# Substitutions in a minibinder against a winged helix-turn-helix regulator

Our target was a winged helix-turn-helix transcriptional regulator from Eubacteriales.

Target sequence: MSKFMKTLNNISRSQALYRHSRISASDLQSGHYAFVLAICREPGRSQEELARELCINKSTVARNLNCLEEKGYITRQPLQSDKRQFSVHPTEKMLAVLPEIKAVSAEWMALLSEGIPKDKLEIFDEVLNCMQKKAREIIEKQEENK

Starting minibinder: GDELFKKIEKMLANVSTKEEYVELFKALEEAKKKGLSSSSKLRLLVAMARNKNLNKKFHKFLSQLFDKDLSPEELFDEFIKILEKEIKELAKN

The two are predicted to dock like this:
């Protein structure tokens, strides 16, 4: 099934190209849009929680969050429960770009969904969510057995 | 056709005054009567999302709209309702 995973990866990369060409926020990089969406969906999460959701290693998350903070998109505060961890909060600057990122993402999905029956898309979404959960469990089990 | 759509797209990206909002609303209703595709409706919402003149409250409404699991048609209809509400609030001042 190497073709199946290659297809999924290519769709994801195509989305990144589409967002980059369509979004007018010039000081954000293509890799930042996923951070904007995740941070705004649930403000105040830790860097570790964001790494888990985004499936990105901790060092890459840290570099992206440093960049976003330097550009004024986020603030960070030590967590009360674990002061080695930081809670990540969107600024007004991040909230200002969020509607465009959401709108372009919705545009992308509408273009991809054109001509595909809704019931097939719903089943496909269900399968994708199941596979994502399994992938997360496999990776987490590997880290426990390290 | 294409000229009306491009005009609306430009208006959405730049609208700031009450008079401009009223003119925009009239143009949107004309385009709606002529028919807009799902992709065209979303392109117009992208144009609005780029507008730097949006007040903070309207910006928040627009962002929250995309959190709903709505079709392009439903999103556009909700956007029109929000726009109409903003015109009425501007008229009170």
């Amino acid at each position: 099934m190497s073709k199946f995973m290659k297809t999924l990866n290519n769709i994801s990369r195509s989305q990144a190209l589409y967002r980059h060409s369509r979004i007018s926020a010039s000081d954000l990089q293509s890799g930042h849009y996923a951070f904007v969406l995740a941070i705004c969906r649930e403000p105040g999460r830790s860097q570790e929680e964001l790494a888990r959701e985004l499936c990105i290693n901790k060092s890459t998350v840290a570099r992206n969050l440093n960049c976003l903070e330097e550009k004024g998109y986020i603030t960070r505060q030590p967590l009360q429960s674990d002061k080695r961890q930081f809670s990540v909060h969107p600024t007004e600057k991040m909230l200002a770009v969020l509607p465009e990122i959401k709108a372009v993402s919705a545009e992308w999905m509408a273009l991809l969904s054109e001509g595909i029956p809704k019931d097939k898309l719903e089943i496909f979404d269900e399968v994708l969510n199941c596979m994502q959960k399994k992938a997360r469990e496999i990776i987490e089990k590997q880290e426990e057995n390290k | 056709g294409d000229e009306l759509f491009k005009k609306i797209e430009k208006m959405l990206a730049n609208v700031s005054t009450k008079e401009e909002y009223v003119e925009l609303f009239k143009a949107l209703e004309e385009a709606k009567k002529k028919g807009l595709s799902s992709s065209s409706k979303l392109r117009l919402l992208v144009a609005m999302a780029r507008n730097k003149n949006l007040n903070k409250k309207f910006h928040k409404f627009l962002s929250q709209l995309f959190d709903k699991d709505l079709s392009p048609e439903e999103l556009f209809d909700e956007f029109i309702k929000i726009l109409e509400k903003e015109i009425k609030e501007l008229a009170k001042n």

Nothing was measured: every structure and every effect on binding here is a model's prediction.

## S39R + H59V

This first design was predicted to improve binding greatly, and it became the incumbent. On binder helix 3, Ser39 had only grazed the target's Leu111, whereas the longer Arg39 lay against it and formed a salt bridge with Glu114. On helix 4, Val59 kept the histidine's contact with target Pro99 but gave up its hydrogen bond to the Ala96 backbone. The new charge pair may explain the gain, though both substitutions arrived together.

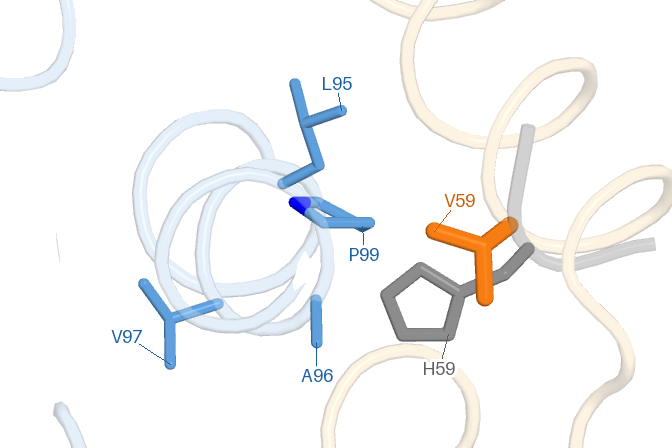
H59V beside target Leu95, Ala96 and Pro99, with the old side chain gray, the new one orange and target residues blue. Only one of the repeated predictions is pictured each time, with dashes for its possible hydrogen bonds; a bond that most other predictions lack is treated as absent in the text.

## A49N + F66I

Here the modelled interface deteriorated sharply, leaving no reliable placement for the binder. Ala49, on helix 3, had fitted against the target's Pro99 and Glu100, while Phe66, on helix 4, covered Lys102, Ala103 and Ala106. Asparagine may have crowded the first spot, or isoleucine may have covered less than the ring did.

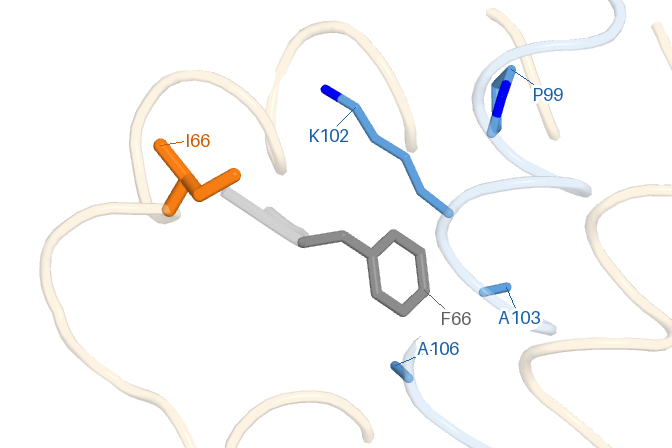
F66I, laid onto the earlier pose, near target Lys102, Ala103 and Ala106.

## R43L + L45Y

These helix 3 substitutions were predicted to impair binding severely. Removing Arg43 might have eased repulsion from the target's Arg22, yet no dependable complex emerged. Leu45 had only brushed target Ala103, and a tyrosine ring perhaps did not fit there.

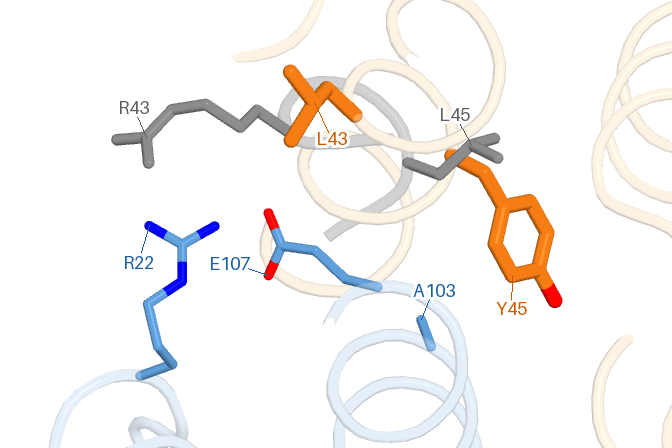
R43L + L45Y with target Arg22, Ala103 and Glu107.

## L45V + A49R

The modelled interface again deteriorated badly, and the binder's position became uncertain. Valine shortened a side chain at the edge of target Ala103. Arginine could in principle pair with target Glu100, but it probably needed more room than Ala49 had occupied.

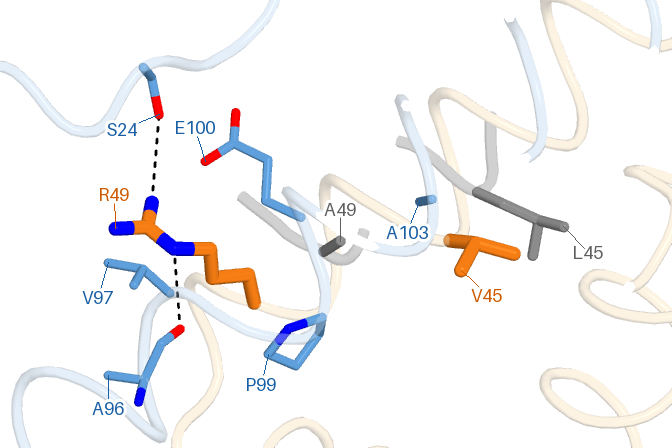
L45V + A49R near target Pro99, Glu100 and Ala103.

## L42D + R43V

A large loss of binding was predicted, with no trustworthy arrangement of the chains. On helix 3, Leu42 had rested on the target's Glu107, so aspartate would bring acid up against acid. That may have outweighed any relief from removing Arg43's charge near target Arg22.

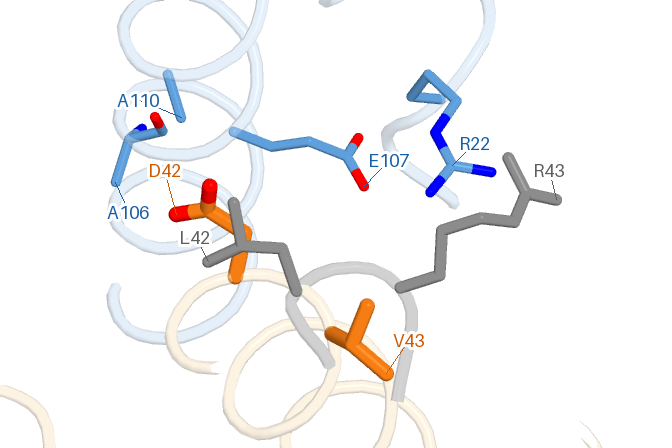
L42D + R43V with target Arg22, Ala106 and Glu107.

## R50L + F66M + D67E

Together these were predicted to impair binding heavily, and the model could not settle on a complex. Arg50, on helix 3, had formed a salt bridge with target Glu100 and a hydrogen bond to the Arg22 backbone; a leucine side chain can do neither. On helix 4, the Phe66 ring was gone, and the acid that had paired with target Lys102 was longer. Any of these could have mattered.

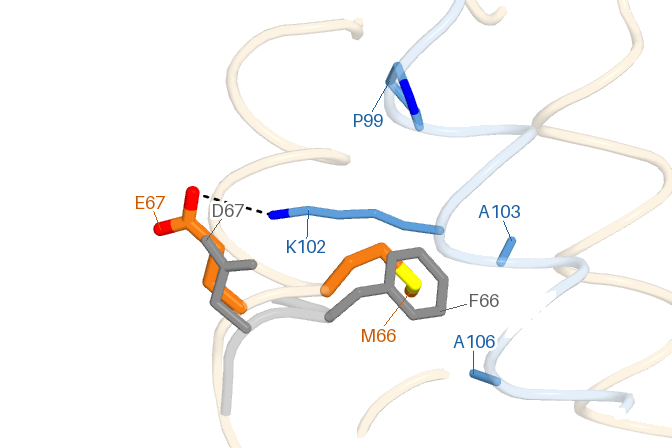
F66M + D67E near target Lys102, Ala103 and Ala106.

## A49Y + D67Y

With these tyrosines, the modelled interface deteriorated drastically and lost any clear geometry. One put a large ring where alanine had met the target's Pro99 and Glu100. The other removed the charge that paired with target Lys102.

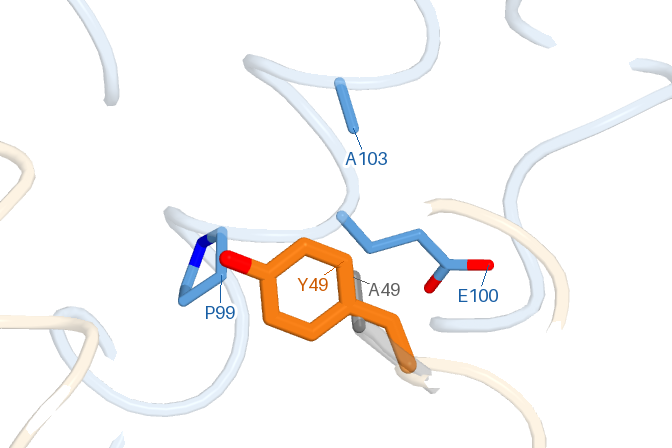
A49Y beside target Pro99, Glu100 and Ala103.

## A13E + L42M

This pair was predicted to improve binding greatly, giving us a new incumbent. Leu42 had been leaning on target Glu107 alone, while the longer, flexible Met42 also reached Ala106 and Ala110. Binder Val46 gained contact with Glu107, although Phe66 lost Ala106 and Ser63 lost Leu98. Position 13, on helix 1, had no lasting contact before or after, so methionine seemed the likelier cause, without being tested alone.

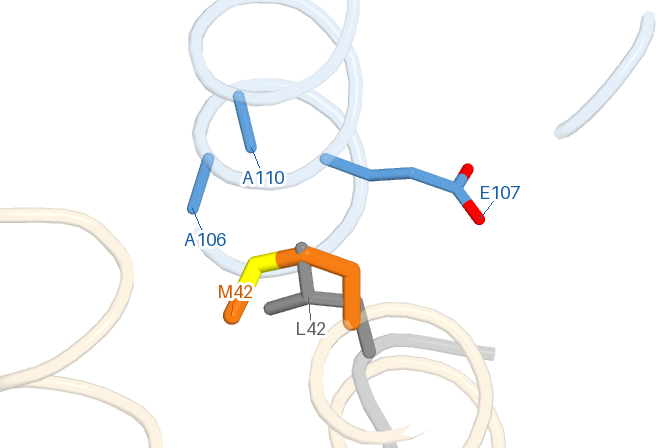
L42M against target Ala106, Glu107 and Ala110.

## K26D + A49G

The modelled interface deteriorated steeply, with no credible docking. Glycine removed the methyl group that touched target Pro99 and Glu100. K26D reversed a charge on helix 2, where there had been no stable contact with the target. The contacts could not tell us which substitution was responsible.

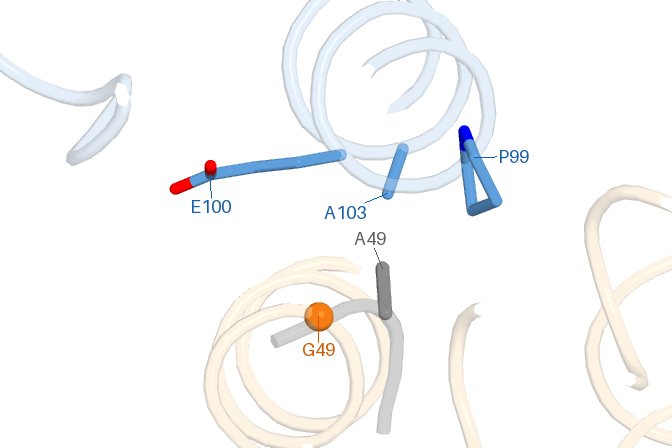
A49G, laid onto the earlier pose, by target Pro99, Glu100 and Ala103.

## N55F + V59F

These phenylalanines were predicted to impair binding strongly, and no convincing complex remained. Asn55, in a binder loop, had hydrogen-bonded to the target's Ala96 backbone, which a phenyl ring cannot do. Val59 had nestled against target Leu95 and Pro99, where the ring may have been too bulky.

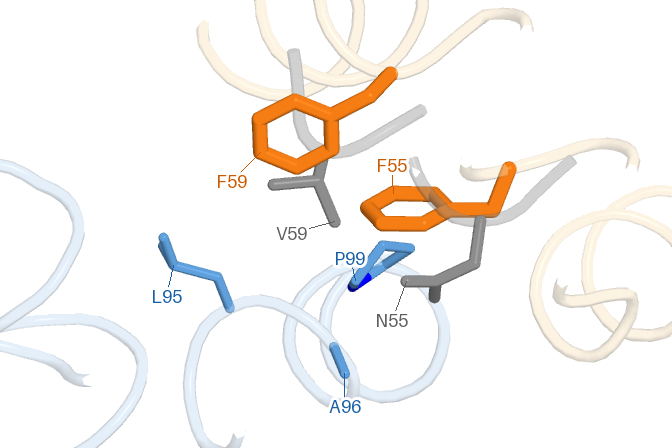
N55F + V59F near target Leu95, Ala96 and Pro99.

## R39Y + S63Q

Again the modelled interface deteriorated greatly, and the binder had no definite placement. Tyrosine might still cover the target's Leu111, but it could not replace Arg39's salt bridge to Glu114. Glutamine also enlarged a helix 4 residue that had just skimmed target Leu95.

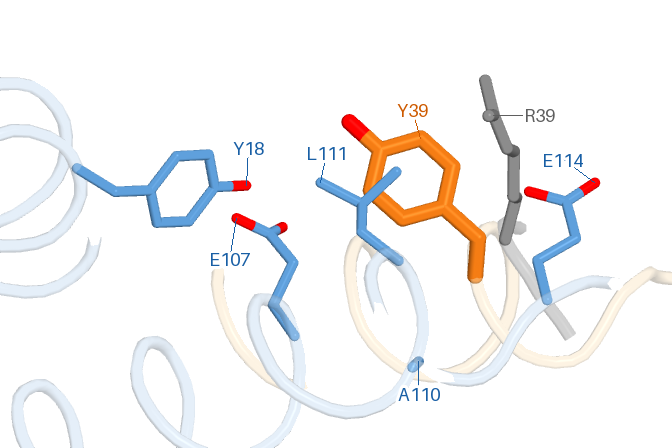
R39Y with target Tyr18, Leu111 and Glu114.

## N55E + P72I

This design was predicted to impair binding severely and gave no reliable complex. Unlike Asn55, glutamate has no side-chain hydrogen to offer the target's Ala96 backbone. On helix 5, the compact Pro72 had sat against target Ala106, Met109 and Ala110, a fit that isoleucine may have disturbed.

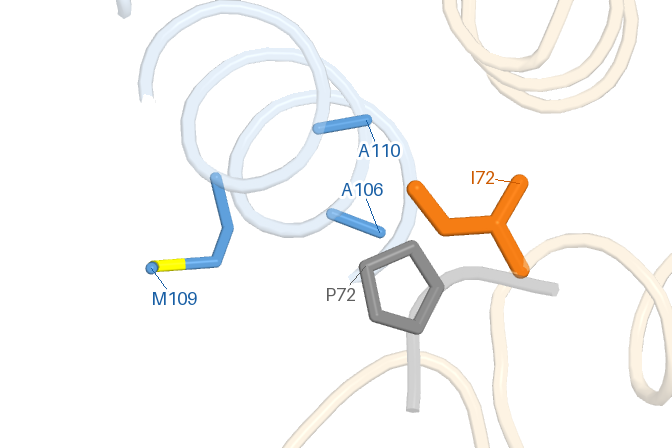
P72I, laid onto the earlier pose, beside target Ala106, Met109 and Ala110.

## L45R + L75N

Replacing these leucines made the modelled interface deteriorate sharply, leaving its geometry in doubt. Leu45 had by now settled on target Ala103, and Leu75, on helix 5, lay against Lys102. Polar replacements probably weakened that packing, and perhaps the binder's own core.

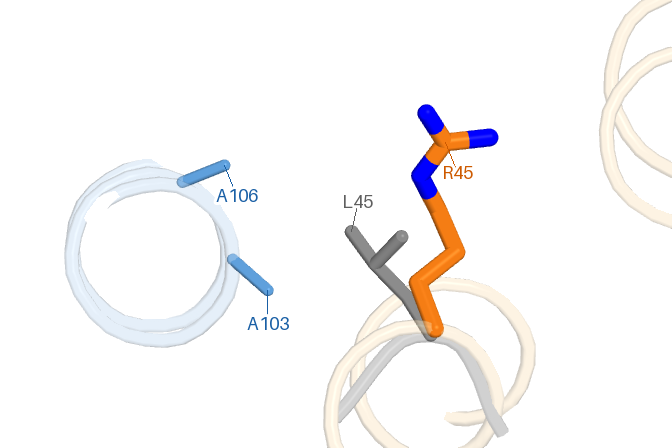
L45R near target Ala103 and Ala106.

## M42L + V59H

Restoring these starting residues was predicted to impair binding greatly, although the binder stayed docked. Leu42 kept target Glu107 but lost Ala106 and Ala110, and His59 touched Ala96 instead of Leu95, retaining Pro99. A new hydrogen bond from binder Ser63 to Lys102 and Phe66's return to Ala106 did not compensate. That supported Met42 and Val59 as a pair, without separating them.

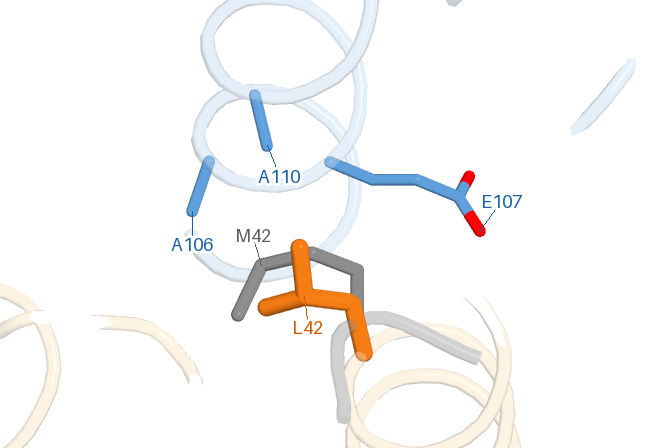
M42L with target Ala106, Glu107 and Ala110.

## R39Y + L45R

A large impairment of binding was predicted here too, with no well-defined complex. The design gave up the charge that paired with target Glu114 and put a charged residue against the nonpolar Ala103. Each substitution had already appeared in an unfavorable pair, so neither could be singled out.

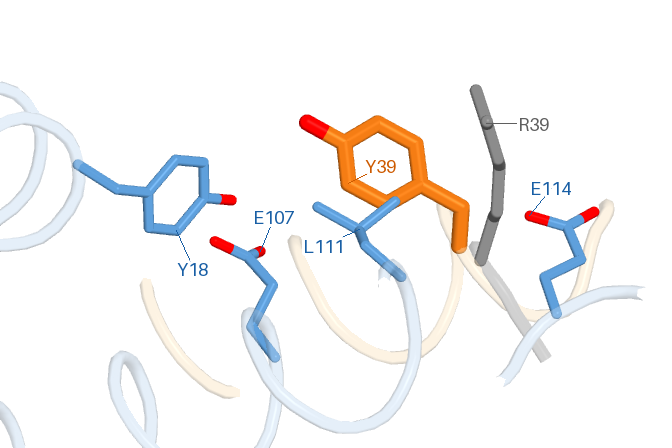
R39Y beside target Glu107, Leu111 and Glu114.

## A49V + R50D

The modelled interface deteriorated badly, and the binder could not be placed with confidence. Aspartate replaced Arg50's attraction to target Glu100 with likely repulsion. Valine added branched bulk next door, where alanine had met target Pro99 and Glu100.

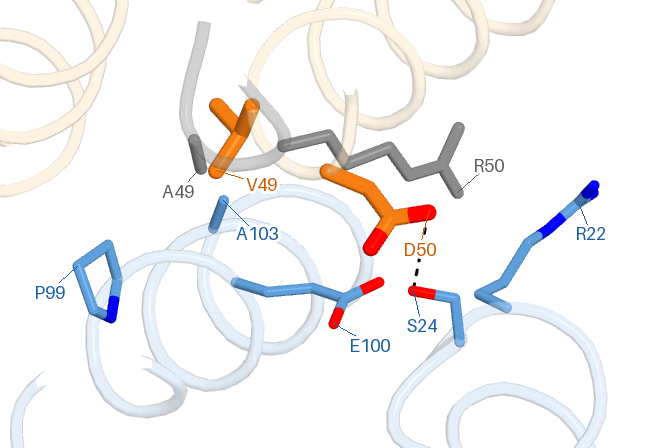
A49V + R50D near target Arg22, Pro99 and Glu100.

## V15A + A49G + L83V

This trio was predicted to impair binding greatly, and the binder shifted on the target. Gly49 only grazed target Ala96. Binder Val46 left Ala103, Val104 and Glu107 for Glu100, Met42 picked up Ala103, and Arg39 came near the like-charged Arg22. Positions 15, in a loop, and 83, on helix 5, had no persistent target contact, but shrinking them may have loosened the binder's fold.

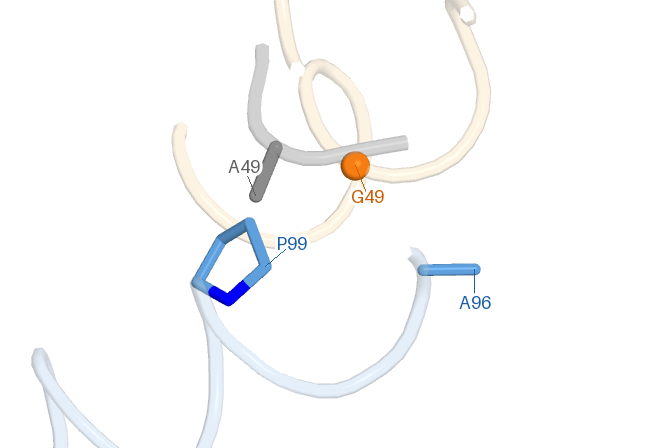
A49G with target Ala96 and Pro99, the old binder laid onto the new pose.

## A49G + F61E + L62F

The modelled interface improved, plainly though not greatly, and this design became the incumbent. Gly49 traded alanine's packing for a backbone-to-backbone hydrogen bond with target Glu100, perhaps because glycine allowed a closer approach. On helix 4, Phe62 kept target Pro99 but lost the leucine's contacts with Leu98 and Lys102, while Phe66 regained Ala106. Position 61 had no lasting contact either way. Glycine had appeared in two poorer designs, so its value apparently depended on the accompanying substitutions.

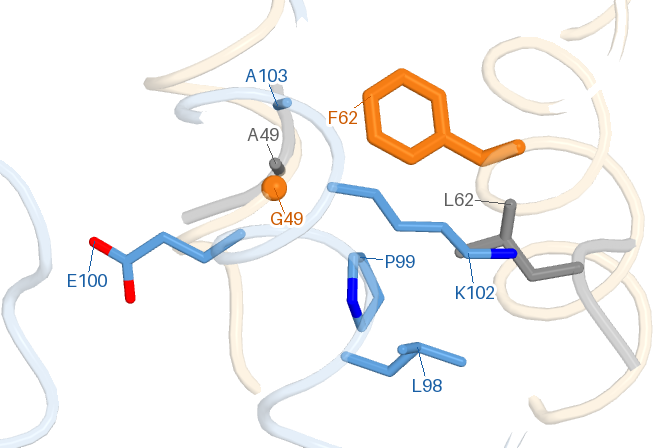
A49G + L62F near target Leu98, Pro99, Glu100 and Lys102.

## What the predictions favored

That last incumbent was the best design overall, with a confidently modelled interface and far better predicted binding than the start. It carried A13E + S39R + L42M + A49G + H59V + F61E + L62F.

Final sequence: GDELFKKIEKMLENVSTKEEYVELFKALEEAKKKGLSSRSKMRLLVAMGRNKNLNKKFVKEFSQLFDKDLSPEELFDEFIKILEKEIKELAKN

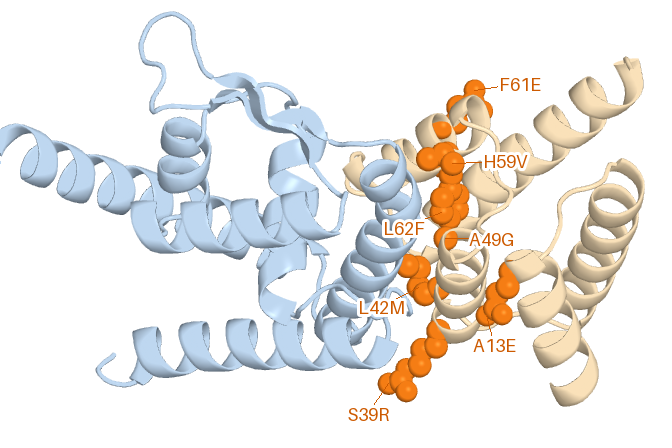
The final complex, with the target pale blue, the binder pale orange and the side chains that differ from the start as orange spheres.

The predictions favored nonpolar side chains from binder helices 3 and 4 laid along the target's helical surface. Flexible Met42 met Ala106 and Glu107, and compact Val46 met Ala103, Val104 and Glu107. Val59 and Phe62 shared Pro99, while aromatic Phe66 covered Lys102, Ala103 and Ala106.

Around that patch, they favored complementary charges: binder Arg39 with target Glu114, Arg50 with Glu100, Lys56 with Glu92, and Asp67 with Lys102. Arg39 also covered Leu111, and Arg50 bonded to the Arg22 backbone. Position 49 suited a very small residue, alanine or, in the right setting, glycine.

As for what to avoid, predicted binding fell in designs with anything larger than alanine at 49, an acid at 42 or 50, or a ring at 59. It also fell whenever Arg39, Arg43, Leu45, Arg50, Asn55, Phe66 or Asp67 was replaced. Every substitution came with others, so these were warnings about combinations rather than proven rules for single positions.